The target was an Lsr2 dimerization domain-containing protein from Nonomuraea.

Target sequence: MLVVIETITDDFDGSEPASTVPVTYKGYSFEIDLSREREAELDQKMAPYITHGRRVTNPRSTASVTAQRRLAEAPKIRAWAKANGIAVNDFGFIRRDVVAAYRAAIEAA

Starting nanobody, numbered sequentially along the chain: QVQLQESGGGLVQAGGSLRLSCAASGSISSSGTWTWYRQAPGKQREWVATMVSGYPVLYASSVEGRFTLSRDNAKNTVYLQMNSLKPEDTAVYYCNLDQRGTKYWGQGTQVTVSS

Predicted starting complex, target first:
Amino acid sequence: MLVVIETITDDFDGSEPASTVPVTYKGYSFEIDLSREREAELDQKMAPYITHGRRVTNPRSTASVTAQRRLAEAPKIRAWAKANGIAVNDFGFIRRDVVAAYRAAIEAA
Amino acid sequence: QVQLQESGGGLVQAGGSLRLSCAASGSISSSGTWTWYRQAPGKQREWVATMVSGYPVLYASSVEGRFTLSRDNAKNTVYLQMNSLKPEDTAVYYCNLDQRGTKYWGQGTQVTVSS
Repeated sequence: MLVVIETITDDFDGSEPASTVPVTYKGYSFEIDLSREREAELDQKMAPYITHGRRVTNPRSTASVTAQRRLAEAPKIRAWAKANGIAVNDFGFIRRDVVAAYRAAIEAA
Repeated sequence: QVQLQESGGGLVQAGGSLRLSCAASGSISSSGTWTWYRQAPGKQREWVATMVSGYPVLYASSVEGRFTLSRDNAKNTVYLQMNSLKPEDTAVYYCNLDQRGTKYWGQGTQVTVSS
């Protein structure tokens, strides 16, 4: 049995495991590999701007469609998490693992 | 090009334990998402547990505290330790790996819990 393991590590400090996070900010698009701790830190720093900002919705934009899906999913994810005894924040970003588990559970049906 | 193979299923009496294995071959990401599902006859497939690398394992409430999902040191095999088994745990158990947007499935392993 042949196995090859690709390891993804945090771009700041090399810690593992890490996830690739796509970022677009002021016209700059890039990817960065972040540990759980770094991703949570970024989410926390971004949350106030998302909360206080004016949401821009364009039904013909791919970015706007993706944002609308995430907004529509959030209450469903929180309800599903509650039904399974999984703690989630009431506001802000839902943790990556909770989103992944919800999507896995929905795709099972 | 990943292949998954479940093993470890069988017949066990209620209250017993089984350990399922899911071995992967091919190119495996250290940061992929591993999920166990189960499907009892005549029922829809049910989510059991999900491991996202770096996060605590998330479990369905029906198995929380009885099942433990873990990964081996080589990172190509995950295990589902099933303790305090009940007849309602009877199902075919499926392993899934999601990496880079692609989902890979095993063929399943039968678990039967007799009363």

All structures and outcomes here came from computational predictions of the interface, and none was measured in an experiment.

The first design, T35R, was strongly disfavored by the calculation. In the parent sequence, T35 of CDR1 only grazed the target's helical residue A104, and with arginine there the nanobody could not be placed reliably. A long, charged side chain probably had neither room nor a partner against this alanine-rich surface.

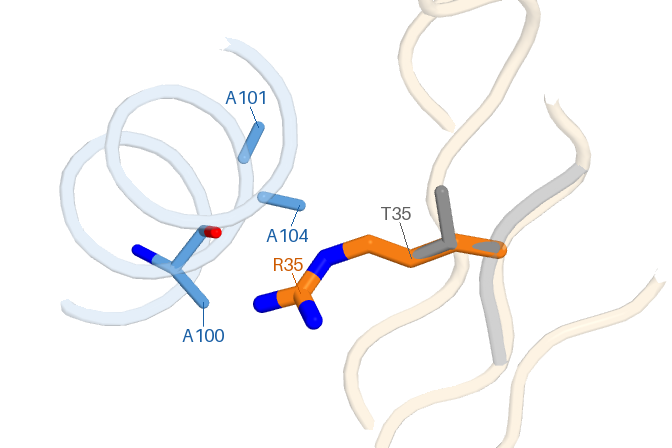
T35R overlaid on the parent pose near target A100, A101 and A104, with the old side chain in gray, the new one in orange and target residues in blue. In every panel, a dashed line is a polar contact in that particular model; the text follows the consensus of the predictions, so the two can differ.

With T35W, the modelled interface deteriorated sharply. The light touch on target A104 again gave way to an uncertain binding mode. Tryptophan and arginine differ in chemistry but are both large, which suggested that space was the limit at this position.

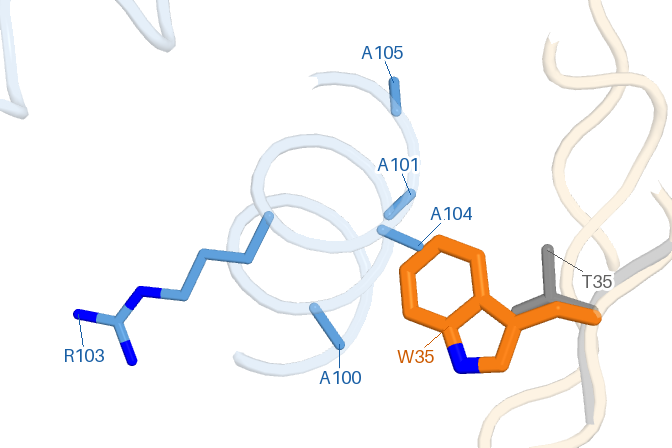
T35W overlaid on the parent pose near target A100, A101, R103, A104 and A105.

Y55L ranked far worse than the parent sequence. The tyrosine, in CDR2, had rested against target R36, R95, R96 and D97, whereas the leucine variant had no dependable pose. An aromatic ring offers a flat face to arginine side chains, and a branched aliphatic group was presumably a poor substitute in such charged surroundings.

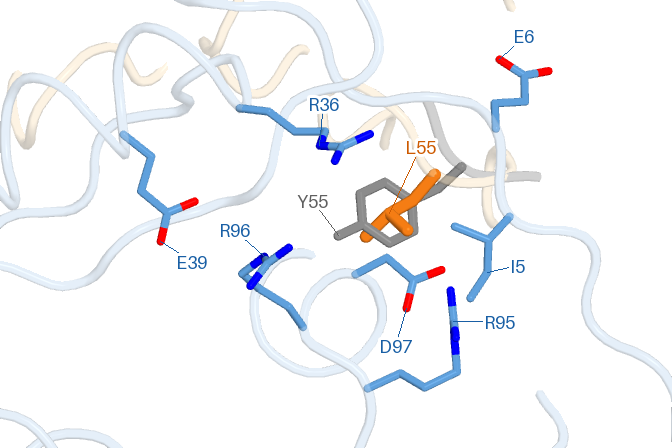
Y55L with target I5, E6, R36, E39, R95, R96 and D97.

The calculation strongly disfavored S29G in CDR1. Serine had only brushed target E6 and I8, and glycine still brushed E6, so little changed locally. Nearby, however, binder G26 lost its backbone hydrogen bonds with target L2 and V4, and binder I28 lost its own with V4. Glycine may have made the loop too flexible to hold this strand-like pairing.

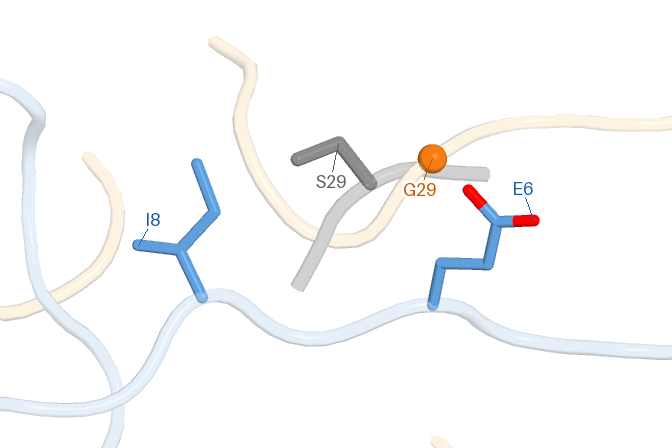
S29G with target E6 and I8.

Y55F also ranked far worse. Phenylalanine kept the contacts with target R96 and D97 but gave up R36 and R95. The pose shifted, and the backbone bonds from binder G26 and I28 to target L2 and V4 disappeared. Since only a hydroxyl had been removed, the ring alone appeared insufficient, and tyrosine's polar tip probably helped seat it among the charged residues.

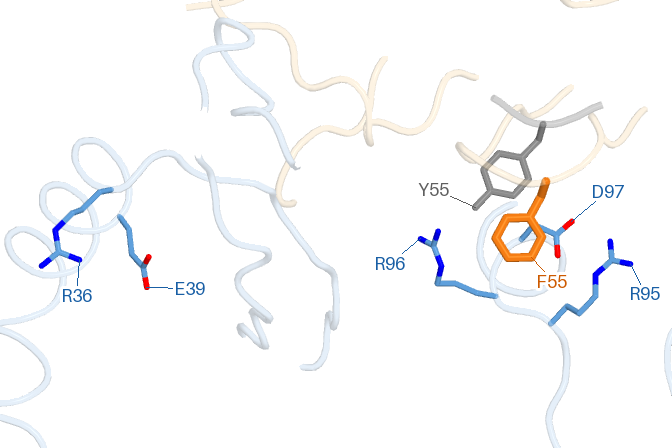
Y55F with target R36, E39, R95, R96 and D97.

S31L caused a large deterioration of the modelled interface. The CDR1 serine had lain against target I8 and hydrogen-bonded to the backbone of target A18; with leucine, no trustworthy arrangement emerged. Leucine's side chain cannot form hydrogen bonds, and its nonpolar bulk may have been unsuitable beside exposed backbone.

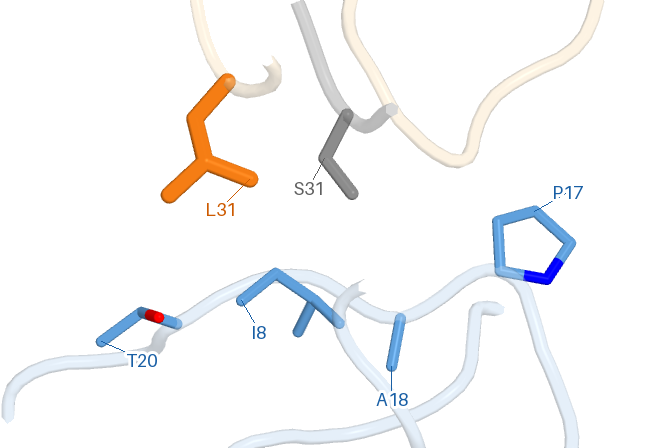
S31L with target I8, P17, A18 and T20.

S30F was heavily disfavored. Binder S30 had paired its main chain with that of target E6, while also hydrogen-bonding to the backbone of E6 and I8. The phenylalanine variant could not be docked with any certainty. The ring removed the hydroxyl and likely crowded a spot where the two chains ran close together.

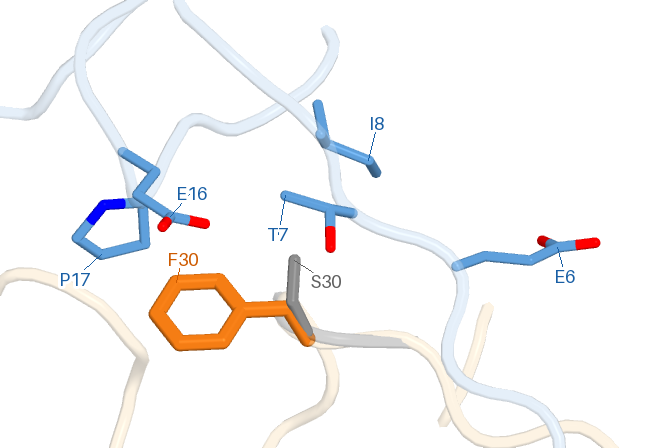
S30F overlaid on the parent pose near target E6, T7, I8, E16 and P17.

The CDR2 design V52T+Y55M ranked far below the parent sequence. Binder V52 had leaned on target R96 and D97, which binder Y55 also contacted, and the double mutant had no well-defined pose. Losing the tyrosine could have been enough, given the earlier replacements, so the effect of the more polar threonine remained unknown.

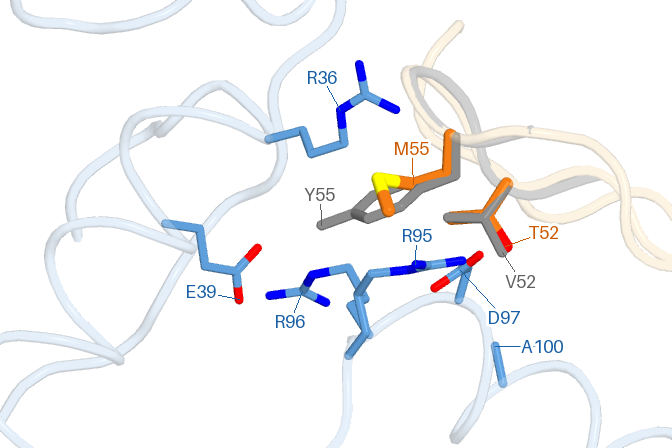
V52T+Y55M overlaid on the parent pose near target R36, E39, R95, R96, D97 and A100.

With K103Q in CDR3, the modelled interface deteriorated greatly. The lysine had formed a salt bridge with target E107, and the glutamine variant left the nanobody's placement unresolved. Glutamine is long and polar but neutral, so the positive charge seemed to be what mattered.

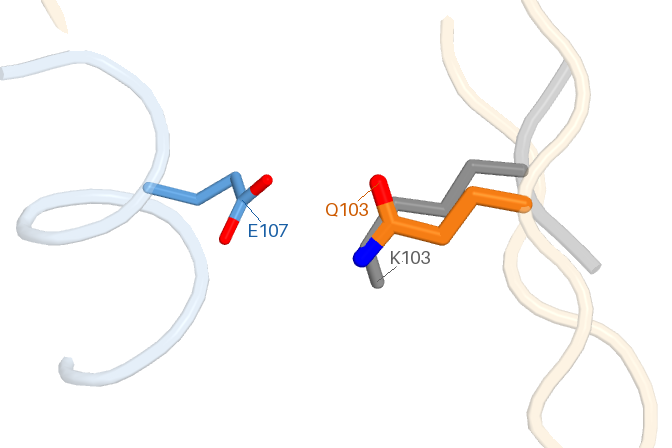
K103Q with target E107.

R100K left the ranking essentially unchanged. Lysine at this CDR3 position made the same salt bridge with target E6 that arginine had, so either cation apparently served. The mutation was not carried forward.

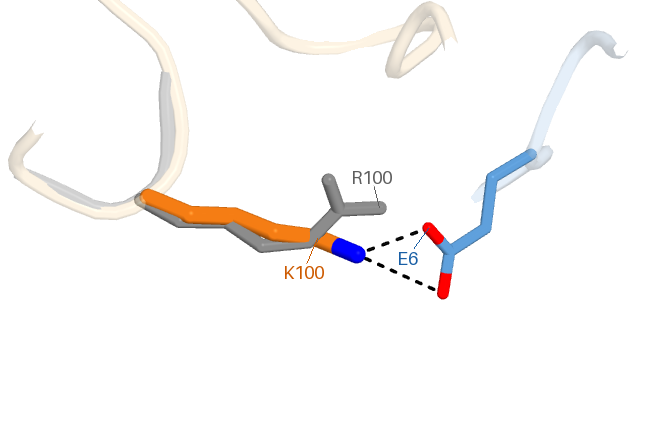
R100K with target E6.

The calculation was indifferent to S27Y. The CDR1 serine had been in marginal contact with target V4 and E6, and tyrosine settled more fully against V4. The position evidently had room for a ring, but the added contact brought no clear gain, and serine was retained.

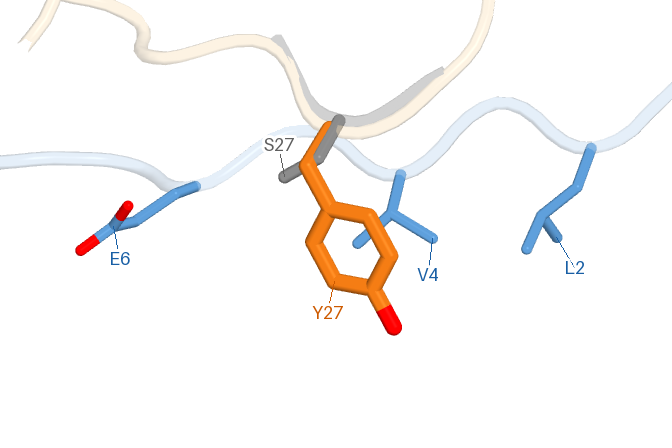
S27Y with target L2, V4 and E6.

P56G ranked about level with the parent sequence. Proline in CDR2 had skimmed target R36 and D97, and glycine skimmed only D97. Neither the ring nor its rigidity seemed important here, and the starting nanobody remained the parent sequence.

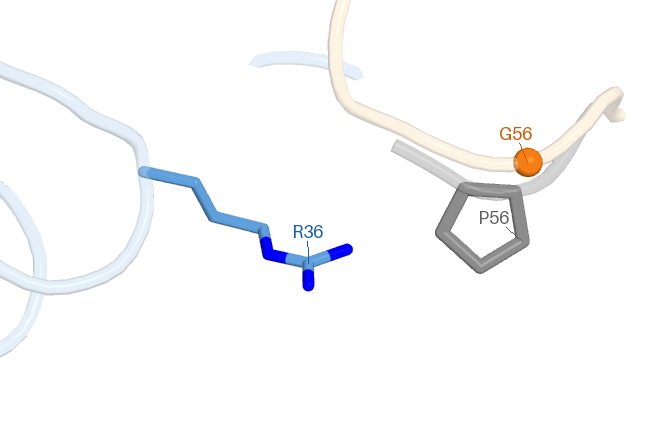
P56G with target R36.

S31N+T33Y, both in CDR1, ranked better and became the parent sequence. Binder T33 had made no consistent contact, whereas Y33 hydrogen-bonded to target R96 and lay against target A100. Binder N31 kept the contact with target I8 but lacked serine's hydrogen bond to the A18 backbone. Tyrosine plausibly helped by spanning a gap with a side chain suited to both polar and nonpolar partners, though neither mutation was tested alone. Asparagine was at least tolerated in this pair, consistent with position 31 preferring a compact polar residue to leucine.

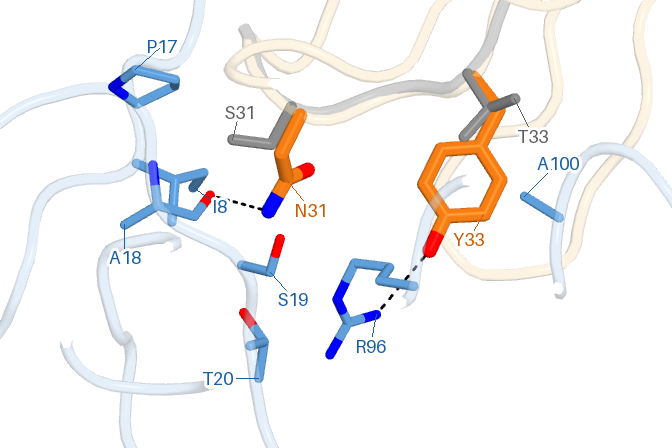
S31N+T33Y with target I8, P17, A18, S19, T20, R96 and A100.

Adding S29R improved the modelled interface, and this design became the parent sequence in turn. Where serine had hardly reached target E6 and I8, arginine lay along both, formed a salt bridge with E6 and hydrogen-bonded to target T20. Binder R100 lost its own salt bridge with E6, so the acid in effect changed partners. The gain probably came from arginine's reach, which combined charge pairing with packing and a hydrogen bond.

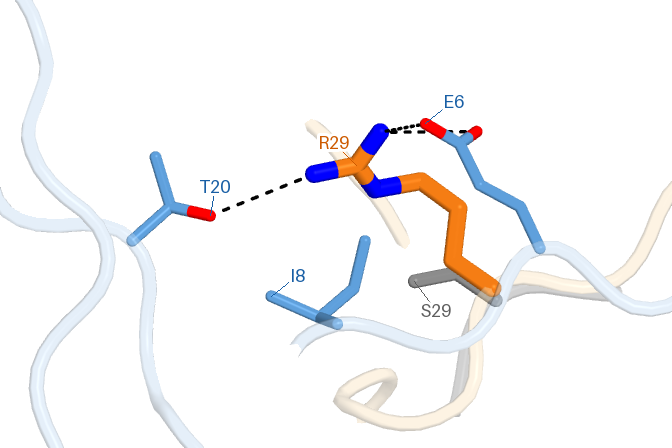
S29R with target E6, I8 and T20.

V52Y+G54I was strongly disfavored relative to the new parent sequence. Binder V52 had sat against target R96 and D97, and the backbone of binder G54 had hydrogen-bonded to target R36. With both enlarged, the prediction settled on no reliable complex. Tyrosine may have overfilled the space, or isoleucine may have distorted a CDR2 turn that needed glycine, but the two effects could not be separated.

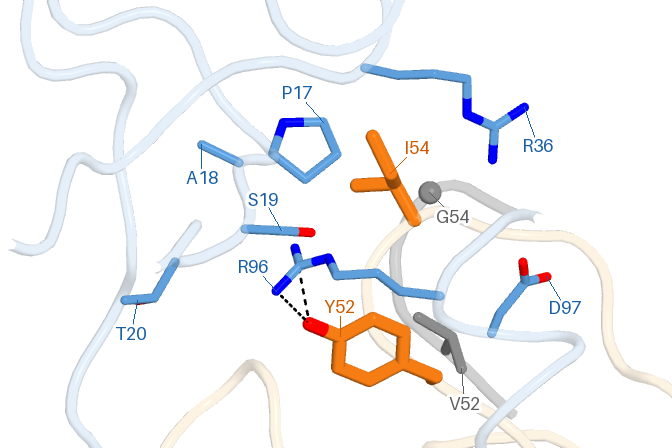
V52Y+G54I with target P17, A18, S19, T20, R36, R96 and D97.

G26I ranked worse and was not kept. Glycine's backbone hydrogen bonds with target L2 and V4 were replaced by a faint contact with target V3, and binder N76 in the framework lost its contact with V3. The branched side chain likely prevented CDR1 from approaching the target strand closely enough to pair at this position.

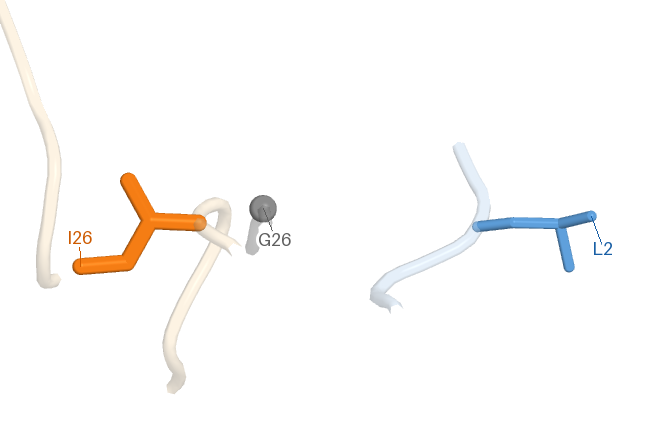
G26I with target L2.

The best design overall was S29R+S31N+T33Y, which ranked better than the starting nanobody and had a confidently predicted interface.

Final sequence: QVQLQESGGGLVQAGGSLRLSCAASGSIRSNGYWTWYRQAPGKQREWVATMVSGYPVLYASSVEGRFTLSRDNAKNTVYLQMNSLKPEDTAVYYCNLDQRGTKYWGQGTQVTVSS

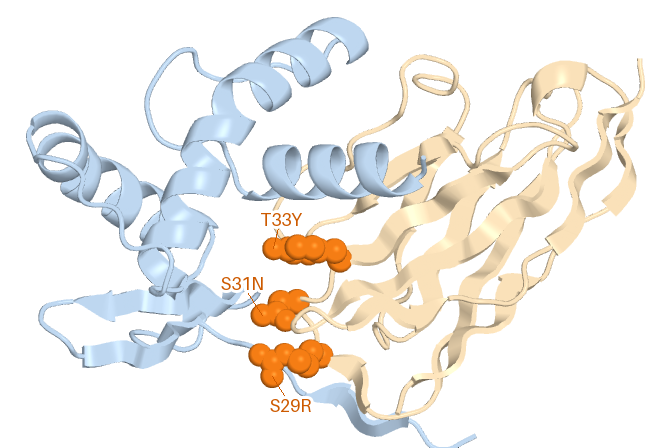
The whole final complex, with the target in pale blue, the binder in pale orange and the side chains that differ from the start as orange spheres.

Taken together, the predictions favored a binder that paired CDR1 with the target's N-terminal strand while covering its C-terminal helical surface. The pairing ran through the backbone of binder G26, I28 and S30 to target L2, V4 and E6, and did better with glycine at 26 and serine at 30 than with the bulky residues tried. Arginine was favored at binder 29, where it reached target E6, I8 and T20. A compact polar residue suited 31, and in the final model N31 hydrogen-bonded to target T20 and the A18 backbone.

Around target R36 and R95 to D97, the predictions favored tyrosine at binder 55, which in the final model also hydrogen-bonded to target E39, with V52 and G54 left in place. Tyrosine at binder 33, introduced together with N31, extended the contact to target R96 and A100. Binder Y37, W47, T50 and L58, none of which was varied, covered the largely nonpolar patch that included target W80, I86, V98, A101, A104, A105 and A108. At its edge, a positive charge at binder 103 was favored opposite target E107.

The substitutions tried at binder 27, 56 and 100 made little difference. The calculations argued against bulk at 26, 30 and 35, glycine at 29, leucine at 31, enlarging 52 and 54 together, replacing Y55 even with phenylalanine, and neutralizing K103.